# Substitutions in a minibinder against an immunity protein 63 domain

The target is an immunity protein 63 domain-containing protein from Actinomycetes.

Target sequence: MLWEQFRSHALALLGEHFPPNLIEDNGDSIVFTDKRSLASYLITENARGITIGWYGERDTISTIFTSPSLDLATVGLTLLVREGLDELVDMHYVPDELLGPVPGTDYSIRKDRSRGFHLTHKTDSSLRAKCAYFTYARALAEASTPSLDSLRP

Starting minibinder: SEELAKRVKEIFEELKKEKPEFEQFAKIALSSEKFMELIIELYEKGKGNRVKAMTKRVYANPERLEILDQ

The predicted pose of the binder on its target:
Amino acid sequence: MLWEQFRSHALALLGEHFPPNLIEDNGDSIVFTDKRSLASYLITENARGITIGWYGERDTISTIFTSPSLDLATVGLTLLVREGLDELVDMHYVPDELLGPVPGTDYSIRKDRSRGFHLTHKTDSSLRAKCAYFTYARALAEASTPSLDSLRP
Amino acid sequence: SEELAKRVKEIFEELKKEKPEFEQFAKIALSSEKFMELIIELYEKGKGNRVKAMTKRVYANPERLEILDQ
């Protein structure tokens, strides 16, 4: 896994948005706190890849994002930093009509058998992520499609 | 300020309609002027779900209010 390369990008991104005293670099993990929501997040690497969790009630940690892809993890963290988790959480129930190919993107979303949503690229299986929330997966698909990111003429 | 507290109380009366436990959360919200300002800003922008989640987070761990001071 490219943890060190991701960590370098993550620290630069977080430093642009948050004060240094709200960013804790532990070497093999990063904890940061978003002053806008008073939420804290844990970024780590495990066998499934770059993993982002948030601290809930009584400081329990809930995973909200995981991906083996450096590119998707970078976009995933960028979305979290810019939008905040609360903007990425929309609904707990998703009608089947919203699953499958994401219009205007190269990605599809399917519901996990237990919990969460799998985002996969239509032709490159290495471009995959699991998100706790549908809105997060949808935003990730849209932000990771180069034609959408370069729309501003 | 007294104006901030009045507005936060109004917001929490609305939130309490969905979740009665929010009555107990108003006390912690009223203890910090910066937190009251943040609550109002978010609520006025239509971010009621963030207000609810953030308030529960602070209630569970009140020292998070210190984040607002630096």

Every structure and every change in binding here is a computed prediction, unconfirmed by measurement.

## 1. Q70Y

We begin with Q70Y at the binder's tail, where glutamine just brushes target N21 and L22. The design ranks about level with the start, which remains our baseline. Tyrosine packs against both residues, and its backbone hydrogen-bonds to target K35, yet these contacts bring no evident gain.

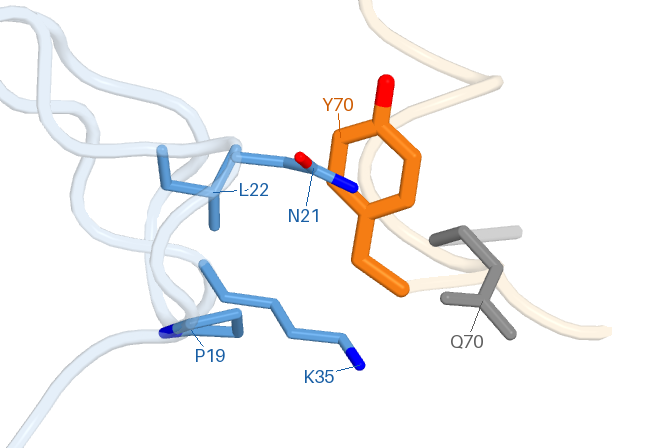
Q70Y near target N21, L22 and K35, with the old side chain gray, the new one orange and target residues blue. Throughout, dashed lines are the polar contacts of just the one model drawn; the text counts only contacts that most of the models share.

## 2. A53V and R64E

Binder A53, in helix 4, grazes target D86, while R64, in helix 5, hydrogen-bonds to target S40 and the backbone of target L38. With A53V and R64E, we expect a weaker binder. No reliable pose emerges. Glutamate cannot donate arginine's hydrogen bonds, a plausible cause, though valine may contribute.

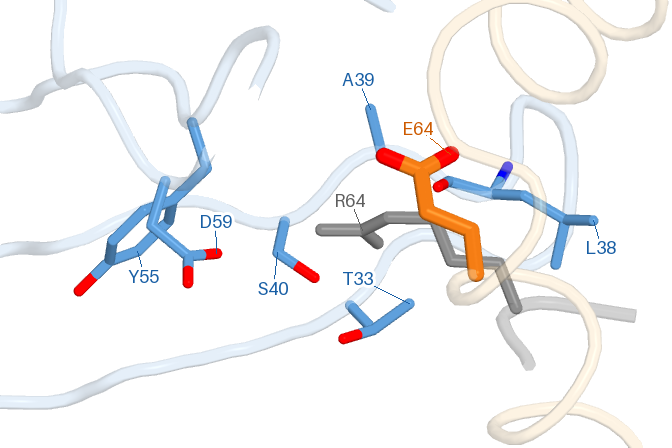
R64E with target L38, A39, S40 and Y55.

## 3. A60H, N61R and I67S

Next come A60H, N61R and I67S. Binder A60 and N61 lightly touch target R58 and D59, respectively, and I67 nestles against target L22, T33, K35 and L38. This design ranks lower, and its placement is uncertain. Small, polar serine probably gives up isoleucine's packing, but we cannot separate the three effects.

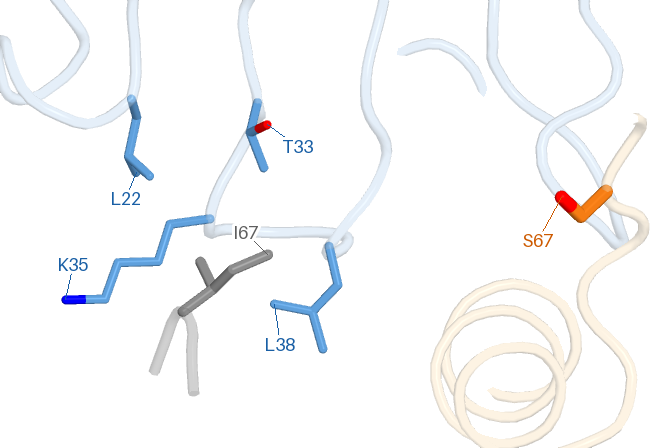
I67S, overlaid on the baseline pose, with target L22, T33, K35 and L38.

## 4. V58F

V58F enlarges a helix 4 residue that only skims target L38. The result is expected to be a weaker binder. There is no trustworthy pose to inspect, but the ring may be too bulky here.

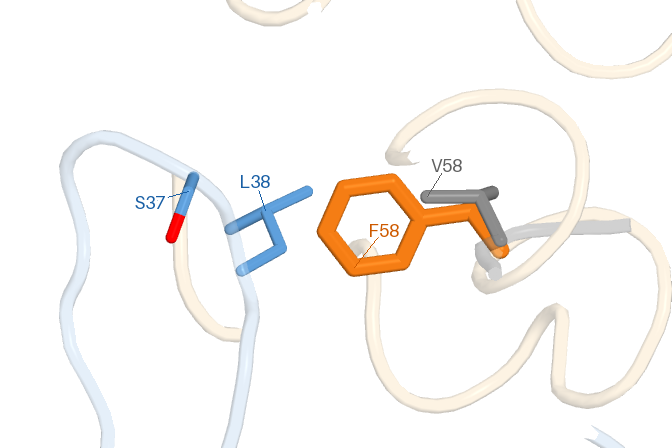
V58F, overlaid on the baseline pose, with target S37 and L38.

## 5. L38N and A53I

The binder has its own L38, in helix 3, in faint contact with target K35 and R36. L38N is paired with A53I, beside target D86. The pair ranks lower, again without a dependable pose. Losing a hydrophobic helix residue could hurt, as could a branched side chain at 53.

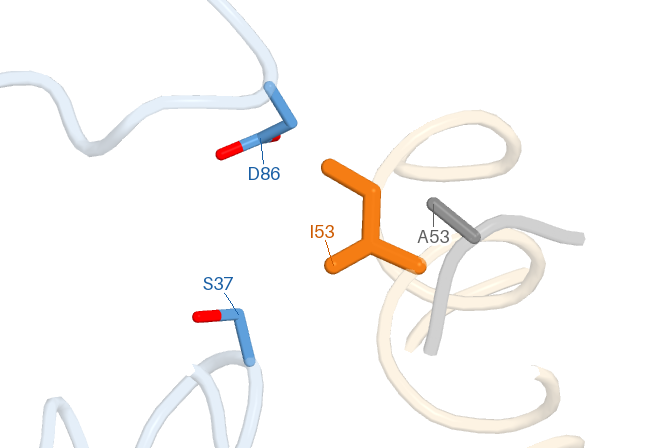
A53I with target S37 and D86.

## 6. K19Y

K19Y changes a binder loop residue with no lasting target contact. This design is expected to be a stronger binder and becomes the baseline. Tyrosine makes no lasting contact either, but binder R57 gains packing and a salt bridge with target E57. Any benefit is presumably indirect.

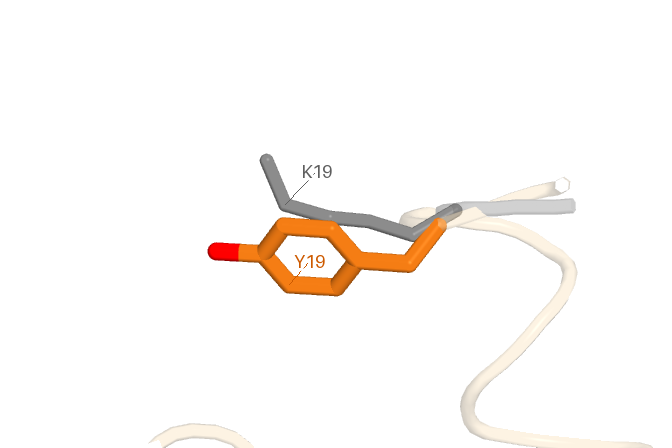
K19Y, with the old binder overlaid on the new pose and no target residue close enough to draw.

## 7. L42V, K47D and R64Q

Now take L42V, K47D and R64Q. Binder L42 brushes target R36, K47 brushes target E87, and R64 hydrogen-bonds to target S40 and the backbones of target L38 and Y55. The design ranks far lower, with no credible pose. Glutamine may not sustain arginine's bonds, and aspartate may repel target E87.

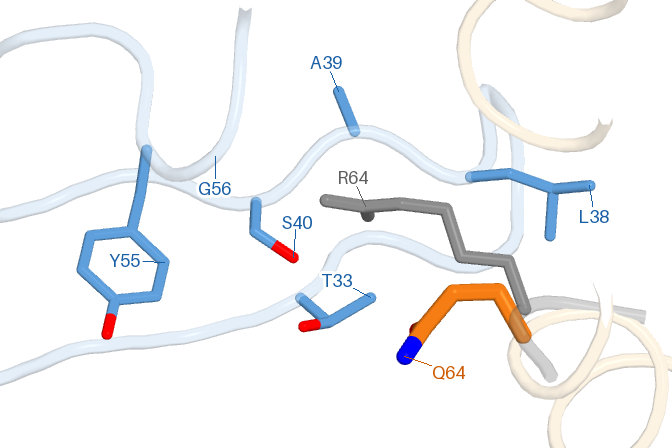
R64Q, overlaid on the baseline pose, with target L38, S40 and Y55.

## 8. A26L, K52Y, A53G and M54I

Here we have A26L in helix 2, with K52Y, A53G and M54I in helix 4. Of the old residues, only M54 holds steady contacts, against target S37 and L38. Together they rank higher, and all four enter the baseline.

Binder I54 keeps that packing, G53 grazes target D86, and L26 stays off the target. Binder Y52 and Y19 now pack on target M91, and N49 hydrogen-bonds to target E87 and the D86 backbone. Binder R50 and R57 lose some contacts, including R50's salt bridge to target D86. Aromatic rings suit methionine, which may help, but no single substitution can take the credit.

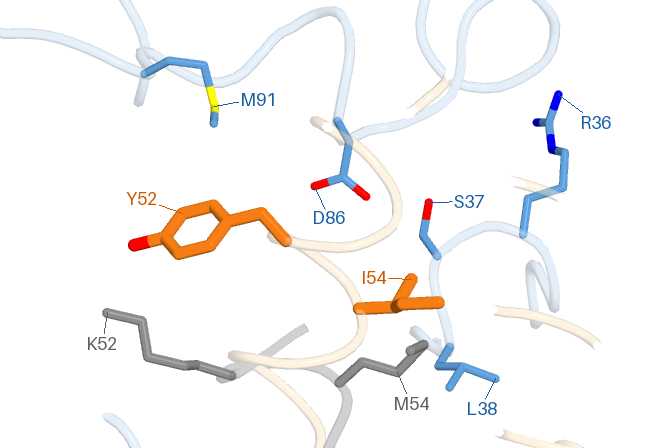
M54I and K52Y with target S37, L38 and M91.

## 9. E18F and I67F

E18F replaces a helix 1 glutamate that skims target H92, and I67F replaces the isoleucine against target T33, K35, L38 and A39. We expect a weaker binder from this pair. Binder F18 finds no steady partner, F67 loses target K35, and R50 stops packing on target D86. Perhaps a flat ring fits this patch less well.

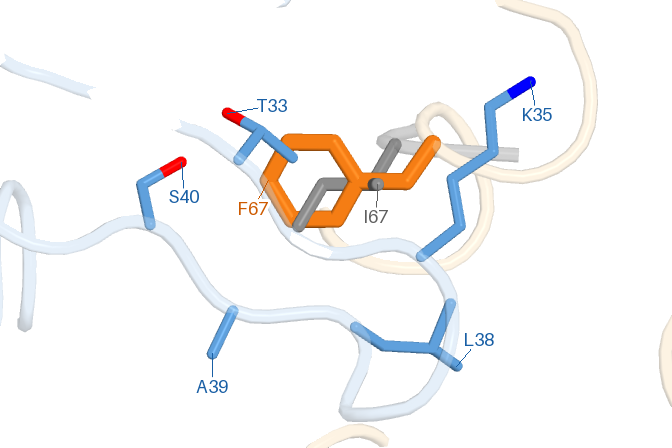
I67F with target T33, K35, L38 and A39.

## 10. R64I and I67L

R64I and I67L both lie in helix 5. Binder R64 currently hydrogen-bonds to the target L38 backbone and forms a salt bridge with target E57, while I67 covers its usual patch. The design ranks lower. Binder I64 merely packs on target L38, and L67 keeps only target T33 and L38. Lost polar bonds and thinner packing could both matter.

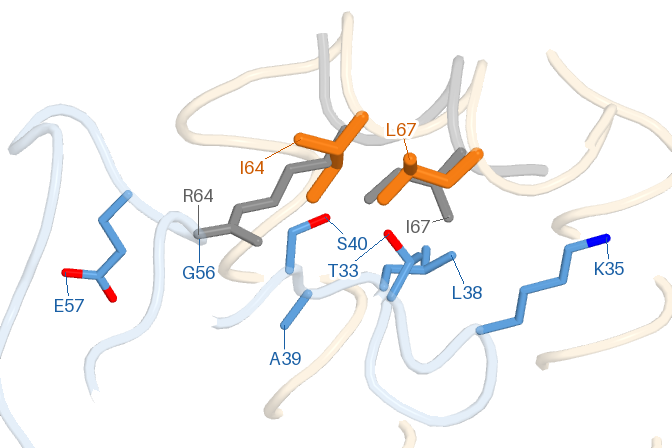
I67L and R64I with target T33, K35, L38, A39 and E57.

## 11. G53A and E66K

G53A restores a methyl group where glycine grazes target D86, and E66K reverses a helix 5 charge with no steady partner. The ranking is essentially unchanged, so the baseline stays. Binder A53 packs on target D86 and R64 on target L38, while K66 remains unengaged. Binder N49 loses its hydrogen bonds and R57 its packing on target S37, so gains and losses may cancel.

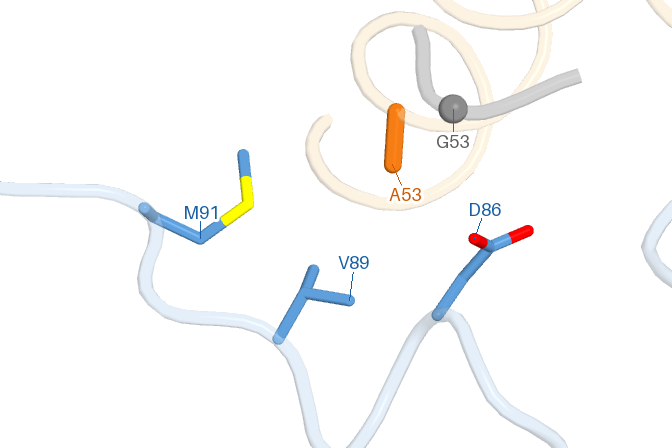
G53A with target D86, V89 and M91.

## 12. F25Y and K56Q

F25Y in helix 2 and K56Q in helix 4 change residues with no stable hold on the target. The design is expected to be a stronger binder, and we carry both forward. Neither new side chain engages the target, so the contacts leave this gain unexplained.

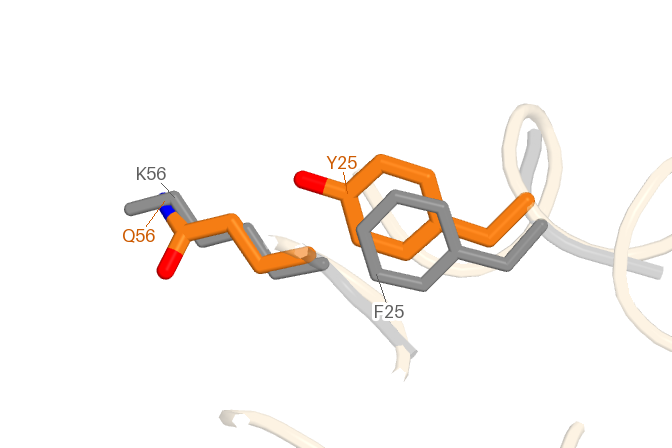
F25Y and K56Q, with no target residue close enough to draw.

## 13. R50M and I67V

Consider R50M with I67V. Binder R50 hydrogen-bonds to the target E83 backbone, packs on target D86 and pairs with target E87, despite sitting near the positive target R36. Binder I67 rests on target T33, K35, L38 and A39.

This combination ranks lower. Binder M50 keeps only the D86 packing, and V67 trades target A39 for L22. Binder N49 also loses its hydrogen bonds, and R57 its packing on target L85. Methionine probably suits this acidic patch less well, though valine may share the cost.

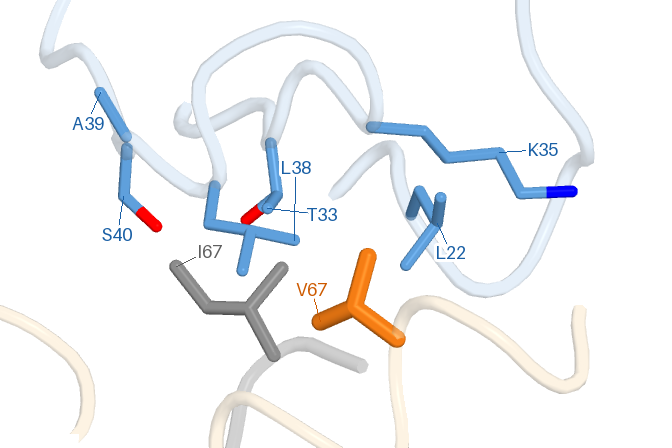
I67V with target L22, T33, K35, L38 and A39.

## 14. K47E, R50F, N61F and I67V

K47E and N61F alter binder loops, where K47 has no steady partner and N61 hydrogen-bonds to target E57. R50F and I67V revisit the contacts we just saw. The design is expected to be a much weaker binder.

Binder E47 brushes target R36, F50 packs on target R36 and G84, F61 packs on target W54, and V67 loses target A39. Binder Y19 and R57 lose packing too, while N49 and R64 each gain a contact. Trading polar bonds for rings and adding negative charge near an acidic region may both be costly.

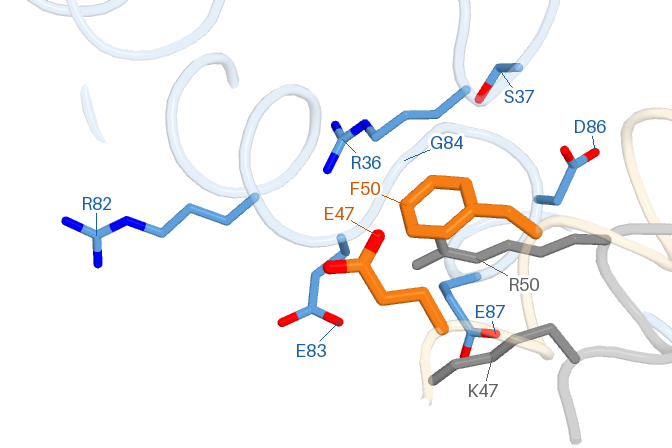
R50F and K47E with target R36, E83, G84, D86 and E87.

## 15. Q24E

Q24E adds a charge in helix 2, where glutamine makes no sustained target contact. It ranks about the same, and the baseline holds. Glutamate makes no such contact either, consistent with a tolerant position.

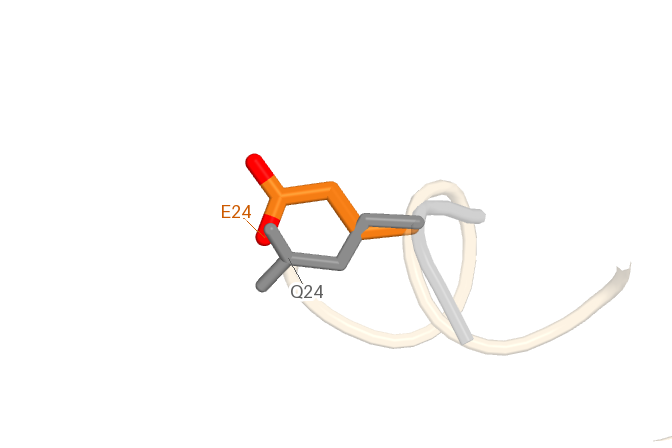
Q24E, with no target residue close enough to draw.

## 16. G53K

G53K puts a long, positive side chain where glycine skims target D86. Down it goes in the ranking, ending lower than the baseline. Lysine packs on target V89 and M91, and binder K47 gains a salt bridge to target E87. However, binder N49 loses its hydrogen bonds, and R50 its bond to the target E83 backbone. The extra bulk may unsettle this end of helix 4.

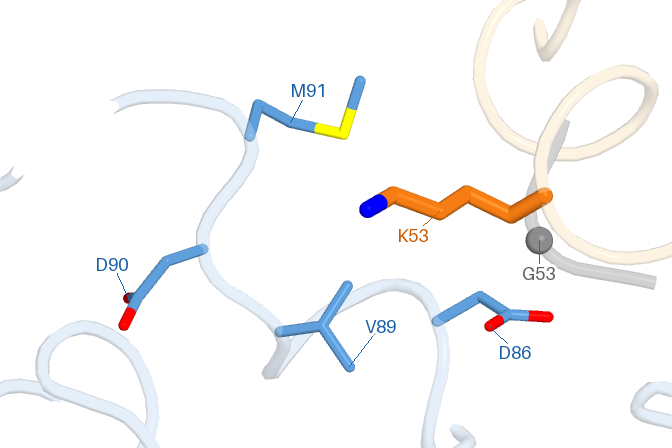
G53K with target D86, V89 and M91.

## 17. Q24E, L42A and T55S

Q24E returns with L42A in helix 3 and T55S in helix 4, and none of the old residues steadily touches the target. This design is expected to be a much stronger binder and becomes the baseline.

The new residues also stay off the target. Binder N49 swaps its hydrogen bonds for packing on target D86, while R50 packs on target R36 and loses its salt bridge to target E87. Since Q24E alone changed little, the two smaller side chains may let the helices settle differently, but the contacts do not establish why.

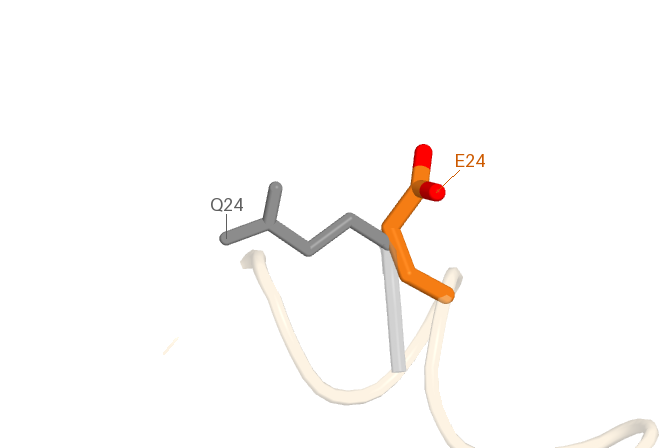
Q24E in this design, with no target residue close enough to draw.

## What the predictions favor

Design 17 is the best overall and ranks far higher than the start, with a confidently predicted interface. It carries K19Y, Q24E, F25Y, A26L, L42A, K52Y, A53G, M54I, T55S and K56Q.

Final sequence: SEELAKRVKEIFEELKKEYPEFEEYLKIALSSEKFMELIIEAYEKGKGNRVYGISQRVYANPERLEILDQ

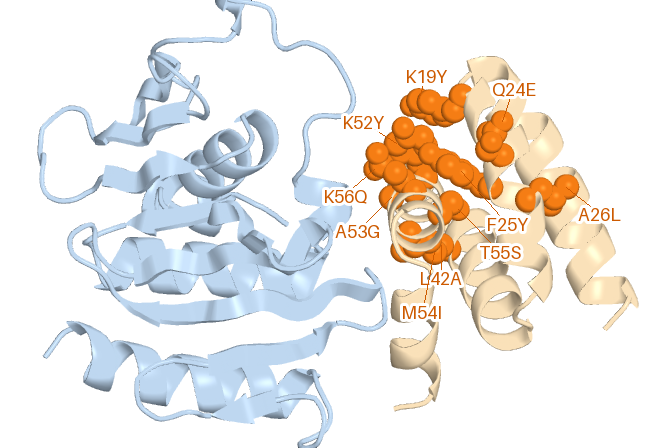
The final complex, with the target pale blue, the binder pale orange and side chains that differ from the start as orange spheres.

The predictions favor hydrophobic side chains around target L38, supplied by binder F35, L38, I54, I67 and L68. They also favor arginines that reach the target's backbone: binder R57 bonds to target S37 and forms a salt bridge with target D86, while R64 bonds to target L38 and Y55. At the edges, binder N49 packs on target D86 and M91, R50 on target R36, and Q70 on target L22.

Keep arginine at binder positions 50 and 64 and isoleucine at 67, since every design replacing them ranks lower, although always alongside other substitutions. Keep 53 small, avoid phenylalanine at 58, and be wary of acidic residues at 47. Beyond that, the predictions favor preserving this interface while varying the binder residues around it, where most of the retained substitutions lie.